# Fitting a minibinder to a phage recombinase

A lone lysine stands among the small and polar residues of a surface patch on the target, a predicted RecA/RadA-family phage recombinase from Hyphomicrobiales. An 80-residue minibinder faces this patch with two helices.

Target sequence: MKNFVQPGCNITVPAPSGGTVSGKICVIGSLIGIASTTAAQGVDVALVTEGVFRYAKTSALAIAVGDKLYYDATNNLLNKTASGNTLVGTAVAAAANPSDTVDFKLGATTV

Starting binder: SLEAAAKARAFLRALKQIKINLMDANRNEPEDRRGFREAKRQSKEERKALIDSGELSEEERAEVNRDFNEVMALIDEFLQ

Computed backbone of the complex, before any changes:
Amino acid sequence: MKNFVQPGCNITVPAPSGGTVSGKICVIGSLIGIASTTAAQGVDVALVTEGVFRYAKTSALAIAVGDKLYYDATNNLLNKTASGNTLVGTAVAAAANPSDTVDFKLGATTV
Amino acid sequence: SLEAAAKARAFLRALKQIKINLMDANRNEPEDRRGFREAKRQSKEERKALIDSGELSEEERAEVNRDFNEVMALIDEFLQ
Repeated sequence: MKNFVQPGCNITVPAPSGGTVSGKICVIGSLIGIASTTAAQGVDVALVTEGVFRYAKTSALAIAVGDKLYYDATNNLLNKTASGNTLVGTAVAAAANPSDTVDFKLGATTV
Repeated sequence: SLEAAAKARAFLRALKQIKINLMDANRNEPEDRRGFREAKRQSKEERKALIDSGELSEEERAEVNRDFNEVMALIDEFLQ
């Protein structure tokens, strides 16, 4: 296949302004992933762009399987509020109100 | 100059993001410590370049130095 470049599940990019933290969601314009390493700005980092992850969420928030999840970059938490946050994936398990984390499939799905 | 002011603004945004990232990092993780040691080195070089350009206003220079000193102290505390 002549137009294949790479698998695309991990994308190597220069770390953005302020750098990355291993295991933290990283948003570069429309590119969204979880940083595989802690890298200073300009140092190459592999962003994981797919997979199921356990991530911190707003505590007083019930989440159901199939809920869209948004990233609050200020607090480093997932929530269900679109305004002011970045769509990052879909819940694959329920999470209680209250509870600390949610399991989600990384990768924005709009349908 | 307009260009120098823009570079100072970008540097201040980068410092702010480093501060946020320190809150989410693990100080016992060797990779995290290495990453923030490099961030410290880069920030020192960028601050020096901005100040040595001679193109920042007194207010811009003060803001750069103030935020830089704050973030350097936070990195040093993280690396303790």

Every structure and binding outcome here is computed rather than measured. Each variant is made from, and compared with, the best binder so far, called the parent. Residues belong to the binder unless marked as the target's.

## Helix 2 and the edge of helix 1

Q: R34 has no lasting target contact, while E38 rests against target A40. Which direction does binding move with R34Y/E38L?

A: Sharply downward, in the prediction. The binder cannot be placed reliably, so contacts offer no explanation and neither edit can be singled out.

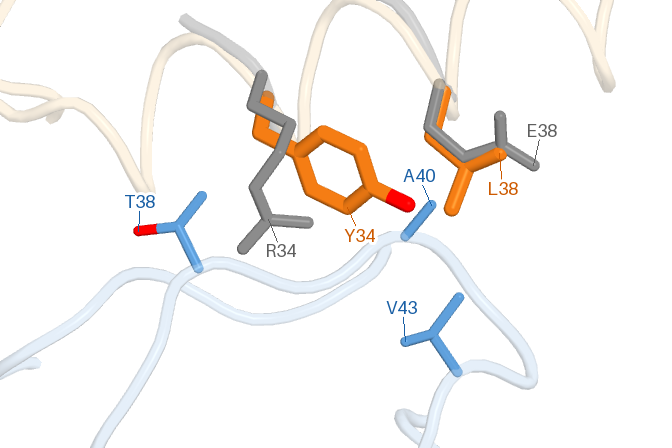
R34Y/E38L is overlaid on the parent's pose near target T38, A40 and V43, with old side chains gray, new ones orange and target residues blue. In every panel, a dashed line is a polar contact in that particular model; the text counts only contacts that most of the models share.

Q: M23 makes no consistent contact with the target. Is M23K a good or bad idea for binding?

A: Neither, really. Predicted binding holds steady, and the parent stays. The lysine also finds no regular partner, which probably explains the tolerance.

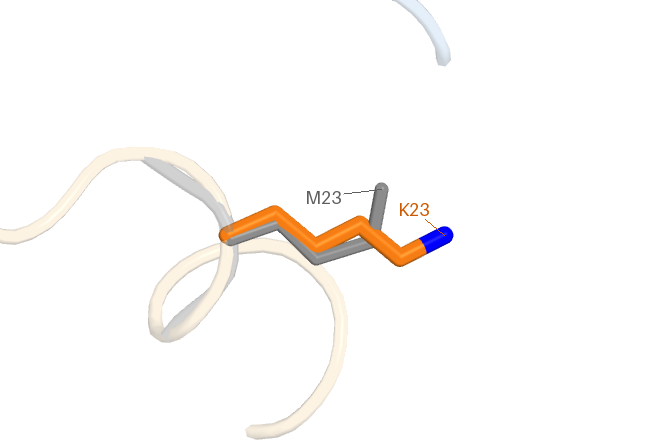
M23K is shown, with no target residue near enough to draw.

Q: Suppose M23K is paired with A39M, whose original alanine only grazes target A40. What happens to binding?

A: Predicted binding increases greatly, and M23K/A39M becomes the parent. M39 settles against target A40. Since M23K alone is neutral, A39M probably supplies the gain, its longer, flexible side chain filling space that alanine leaves empty.

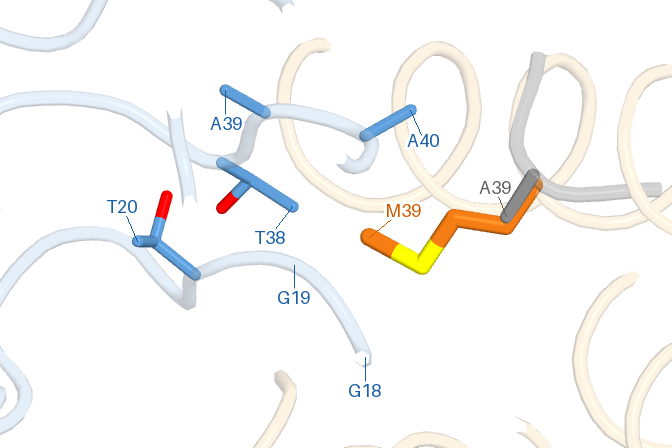
A39M is shown with target G18 to T20 and T38 to A40.

Q: I20 brushes target K24 and A73, and Q42 hydrogen-bonds to the backbone of target Q41. Does I20N/Q42K damage binding?

A: It doesn't; modelled binding improves, and both edits carry forward. N20 hydrogen-bonds to the backbone of target A73, which an isoleucine side chain cannot do, and K42 lies against target A40. Either change could contribute.

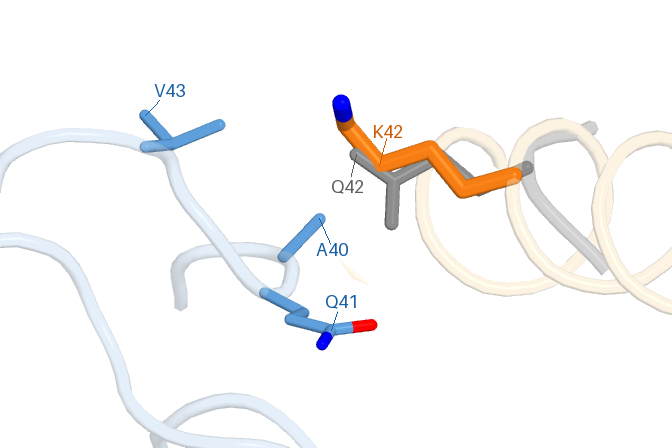
Q42K is shown with target A40, Q41 and V43.

## The target's loops and lysine

Q: Q17 sits against target G18, and F36 against target V21 and T38. Is binding lower or higher after Q17F/F36S?

A: Much lower, as computed, with no trustworthy bound arrangement. A rigid ring may crowd the target's glycine loop, or serine may sacrifice useful packing.

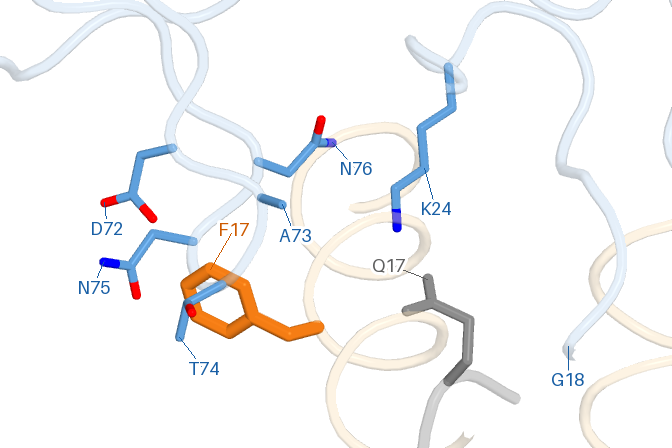
Q17F is overlaid on the parent's pose near target G18, K24 and D72 to N76.

Q: F36 touches target V21 and T38, and E38 touches target A40. Is F36T/E38Y expected to increase affinity?

A: No; a large decrease is expected. The binder's placement becomes uncertain, leaving the role of each edit unresolved.

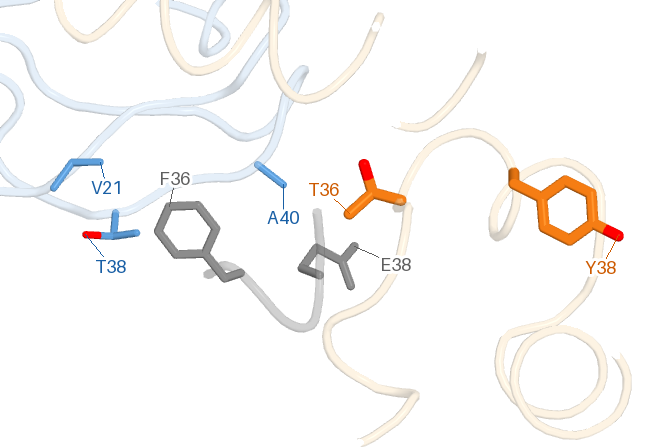
F36T/E38Y is overlaid on the parent's pose near target V21, T38 and A40.

Q: D24 forms a salt bridge with target K24 and a hydrogen bond with target N76. E31 lies along target T37 and T38, bonding to the latter's backbone. Which way does binding move with D24E/E31R?

A: Predicted binding moves steeply downward. E24 keeps the hydrogen bond but loses the salt bridge, and R31 only skims target T38. N20's backbone bond and some packing by D32 and F36 also disappear. Glutamate retains the charge, so the bridge may require aspartate's shorter reach, though either edit could drive the decline.

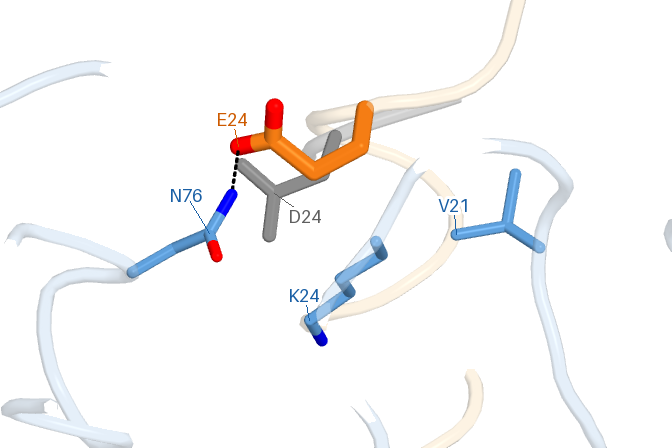
D24E is shown with target V21, K24 and N76.

## Helix 2 beside target A40

Q: E38 leans on target A40. Is E38H alone a good or bad idea for binding?

A: Bad, by the prediction; binding drops heavily. H38 still touches target A40, but K42 no longer does. One possibility is that the glutamate's negative charge positions K42, one helical turn away.

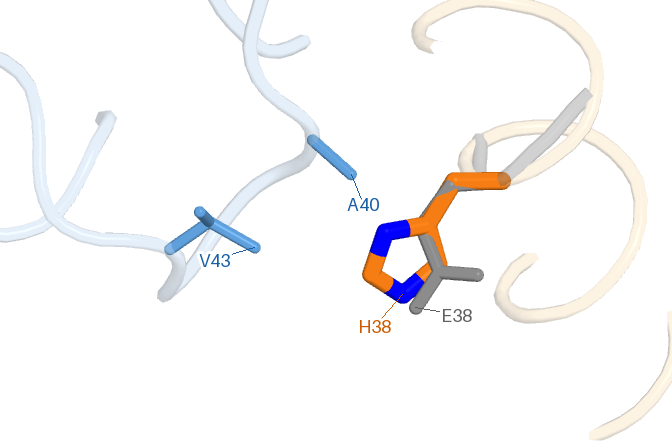
E38H is shown with target A40 and V43.

Q: K42 rests on target A40. What happens to binding if K42Q restores the starting residue?

A: Computed binding decreases, although Q42 regains its hydrogen bond to the backbone of target Q41. This isolates a benefit of lysine, perhaps from its charge or long aliphatic stem.

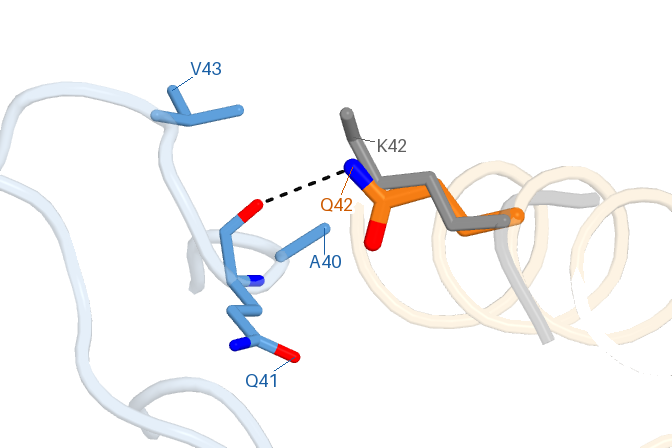
K42Q is shown with target A40, Q41 and V43.

## Along helix 1

Q: A14 lightly touches target S17 and G18, while A25, in the loop after helix 1, grazes target V21. Does A14S/A25G damage binding?

A: It does; predicted binding suffers badly, and no dependable complex emerges. Both replacements favor helices less than alanine does, so the structure around helix 1 may loosen.

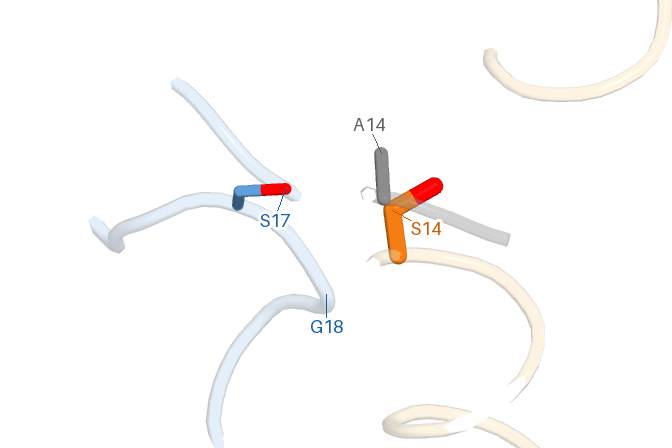
A14S is shown with target S17 and G18.

Q: D24 pairs with the charge of target K24 and hydrogen-bonds to target N76. Is binding lower or higher after D24L?

A: Far lower in the model. Leucine touches both residues but makes neither polar interaction. The hydrogen bonds from N20 to target A73 and from N21 to target K24 also vanish, suggesting that aspartate organizes a wider network.

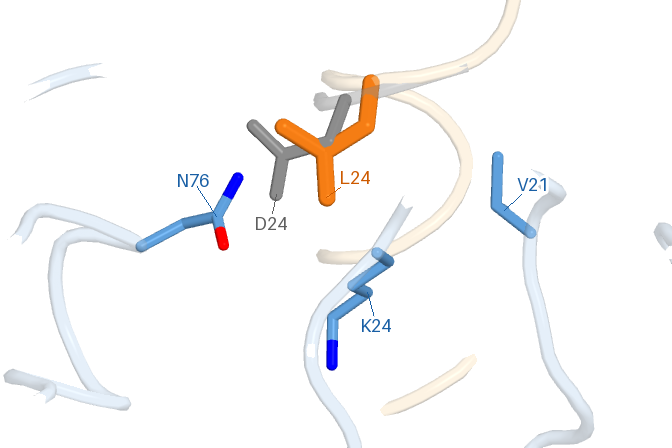
D24L is shown with target V21, K24 and N76.

Q: With D24 engaging target K24 and N76, and K42 against target A40, is the combination D24L/K42Q expected to increase affinity?

A: No; a large decrease is expected. L24 now also reaches target V21, and Q42 bonds to the backbone of target Q41. The same polar network is lost, however, and these additions apparently cannot replace it.

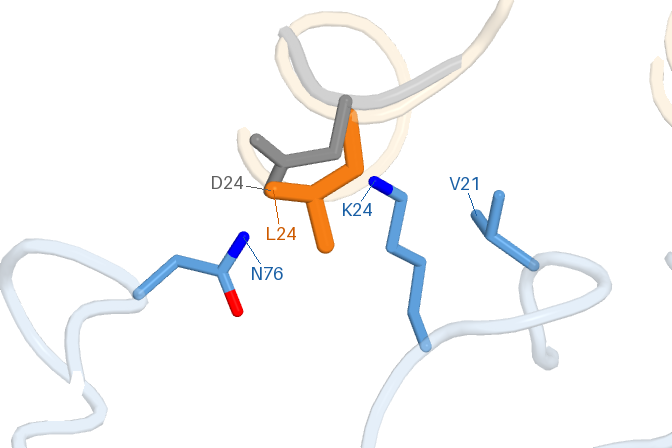
The D24L edit of this pair is shown with target V21, K24 and N76.

## Around target T38

Q: A14 skims target S17 and G18, and M39 nestles against target G19 and A40. Which direction does binding move with A14N/M39F?

A: Far downward, as predicted, and the binder finds no convincing placement. Phenylalanine may be too rigid for methionine's space, or asparagine too large beside the loop.

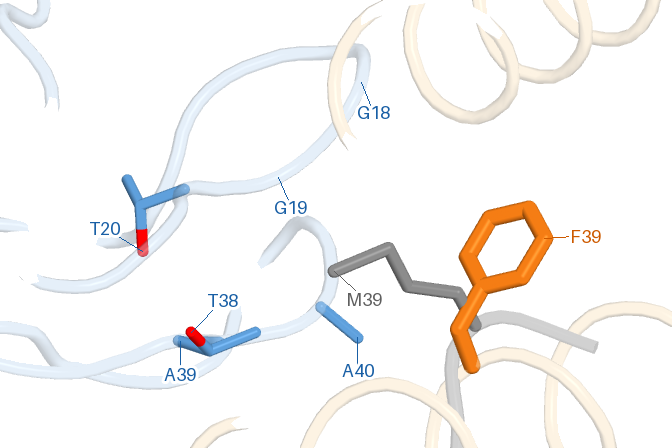
M39F is shown with target G18 to T20 and T38 to A40.

Q: F36 contacts target V21 and T38, and E38 contacts target A40. Is F36W/E38I a good or bad idea for binding?

A: Bad, in the model; binding drops steeply, with no reliable complex to inspect. Keeping an aromatic ring is not enough here, though losing the glutamate might alone account for the fall.

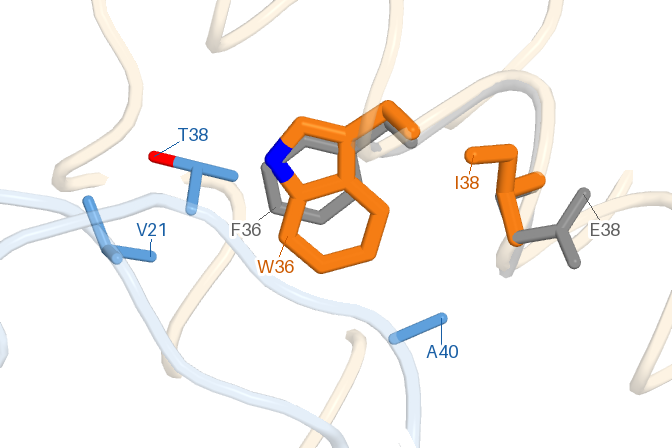
F36W/E38I is overlaid on the parent's pose near target V21, T38 and A40.

Q: D32 both hydrogen-bonds to target T38 and presses against it. What happens to binding with D32N?

A: Predicted binding decreases. N32 keeps the hydrogen bond but loses the packing. The side chains are similar in size, so the charged carboxylate may hold a closer fit to threonine's hydroxyl.

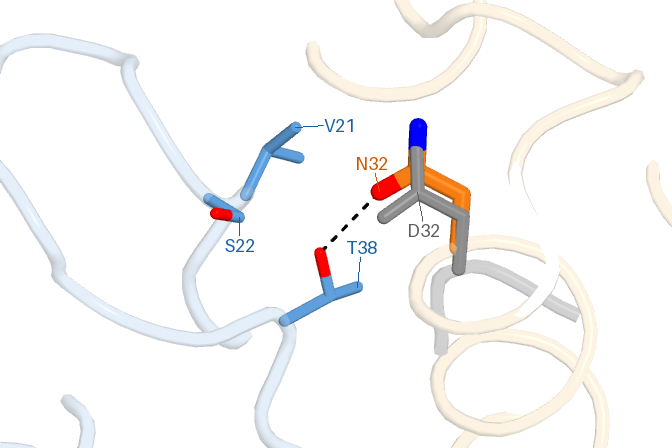
D32N is shown with target V21, S22 and T38.

Q: G35 scarcely reaches target T38 and A40. Does G35A damage binding?

A: It doesn't; computed binding improves, and G35A joins the parent. The new methyl group meets target T38 and A39. K42 trades target A40 for a backbone bond to target Q41, and F36 leaves target V21. Alanine plausibly fills a small gap while steadying helix 2.

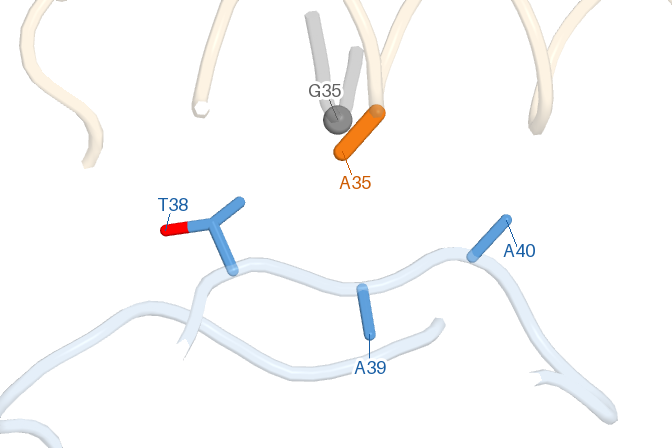
G35A is shown with target T38, A39 and A40.

## The polar flanks

Q: In this parent, N20 only brushes target K24, A73 and T74, while D24 keeps its bonds to target K24 and N76. Is binding lower or higher after N20D/D24Y?

A: Predicted binding is much lower. D20 has no lasting contact. Y24 lies against target K24 and N76 and bonds to the backbone of target N75, but the salt bridge is gone. That loss is a likely cause, although N20D may contribute.

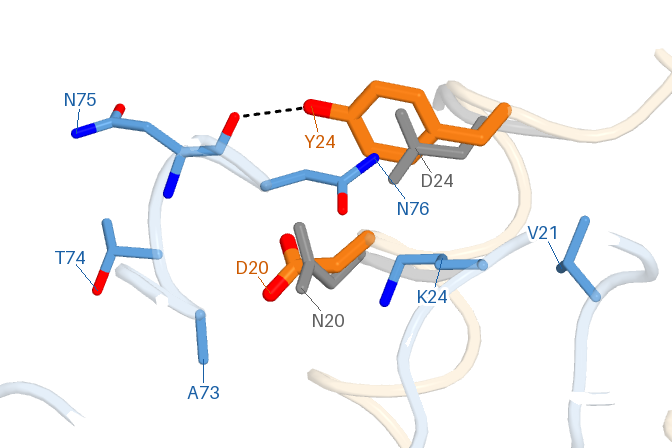
N20D/D24Y is shown with target V21, K24 and A73 to N76.

Q: K42 now lies along target Q41 and hydrogen-bonds to its backbone. Is K42S expected to increase affinity?

A: No; a decrease is expected. Serine loses steady contact, probably because it is too short. Elsewhere, A14 leaves target S17, while K23 gains a backbone bond to target T74 and E31 gains packing against target T38, apparently without compensating.

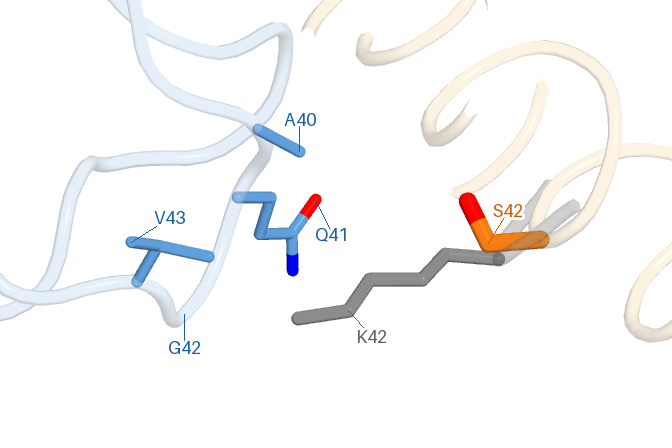
K42S is shown with target A40 to V43.

## The whole interface

The best design carries I20N/M23K/G35A/A39M/Q42K. Its interface is modelled with confidence, and its predicted binding is far better than that of the start.

Final binder: SLEAAAKARAFLRALKQIKNNLKDANRNEPEDRRAFREMKRKSKEERKALIDSGELSEEERAEVNRDFNEVMALIDEFLQ

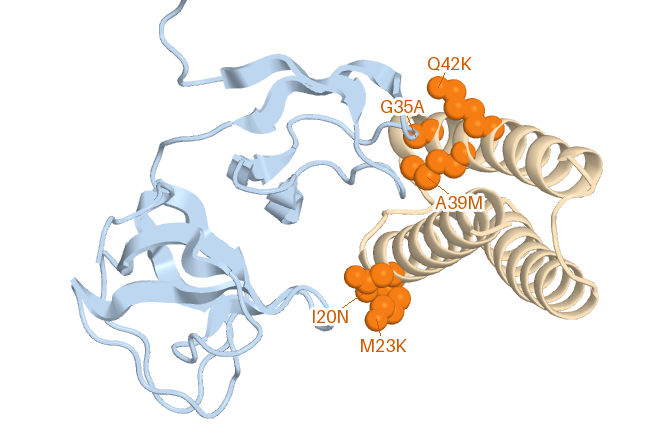
The final complex shows the target in pale blue and the binder in pale orange, with side chains that differ from the start as orange spheres.

On helix 1, the predictions favor a precise polar fit around target K24. The short, acidic D24 supplies the salt bridge and bonds to target N76, while the amide of N21 links that lysine with the backbone of target G18 and G19. A14, Q17 and I18 cover target S17 and G18.

On helix 2, they favor a small alanine at 35 and a flexible methionine at 39 against target T38 to A40. Acidic E31, D32 and E38 line the same loop, and a long lysine at 42 reaches target Q41.

They disfavor trading the acids at 24, 32 or 38 for the uncharged residues tried, or replacing K42 with glutamine or serine, even when some contact survives. Aromatics at 17 or 39 and replacements of A14, A25, E31 or F36 also warrant caution, though that evidence comes only from paired edits.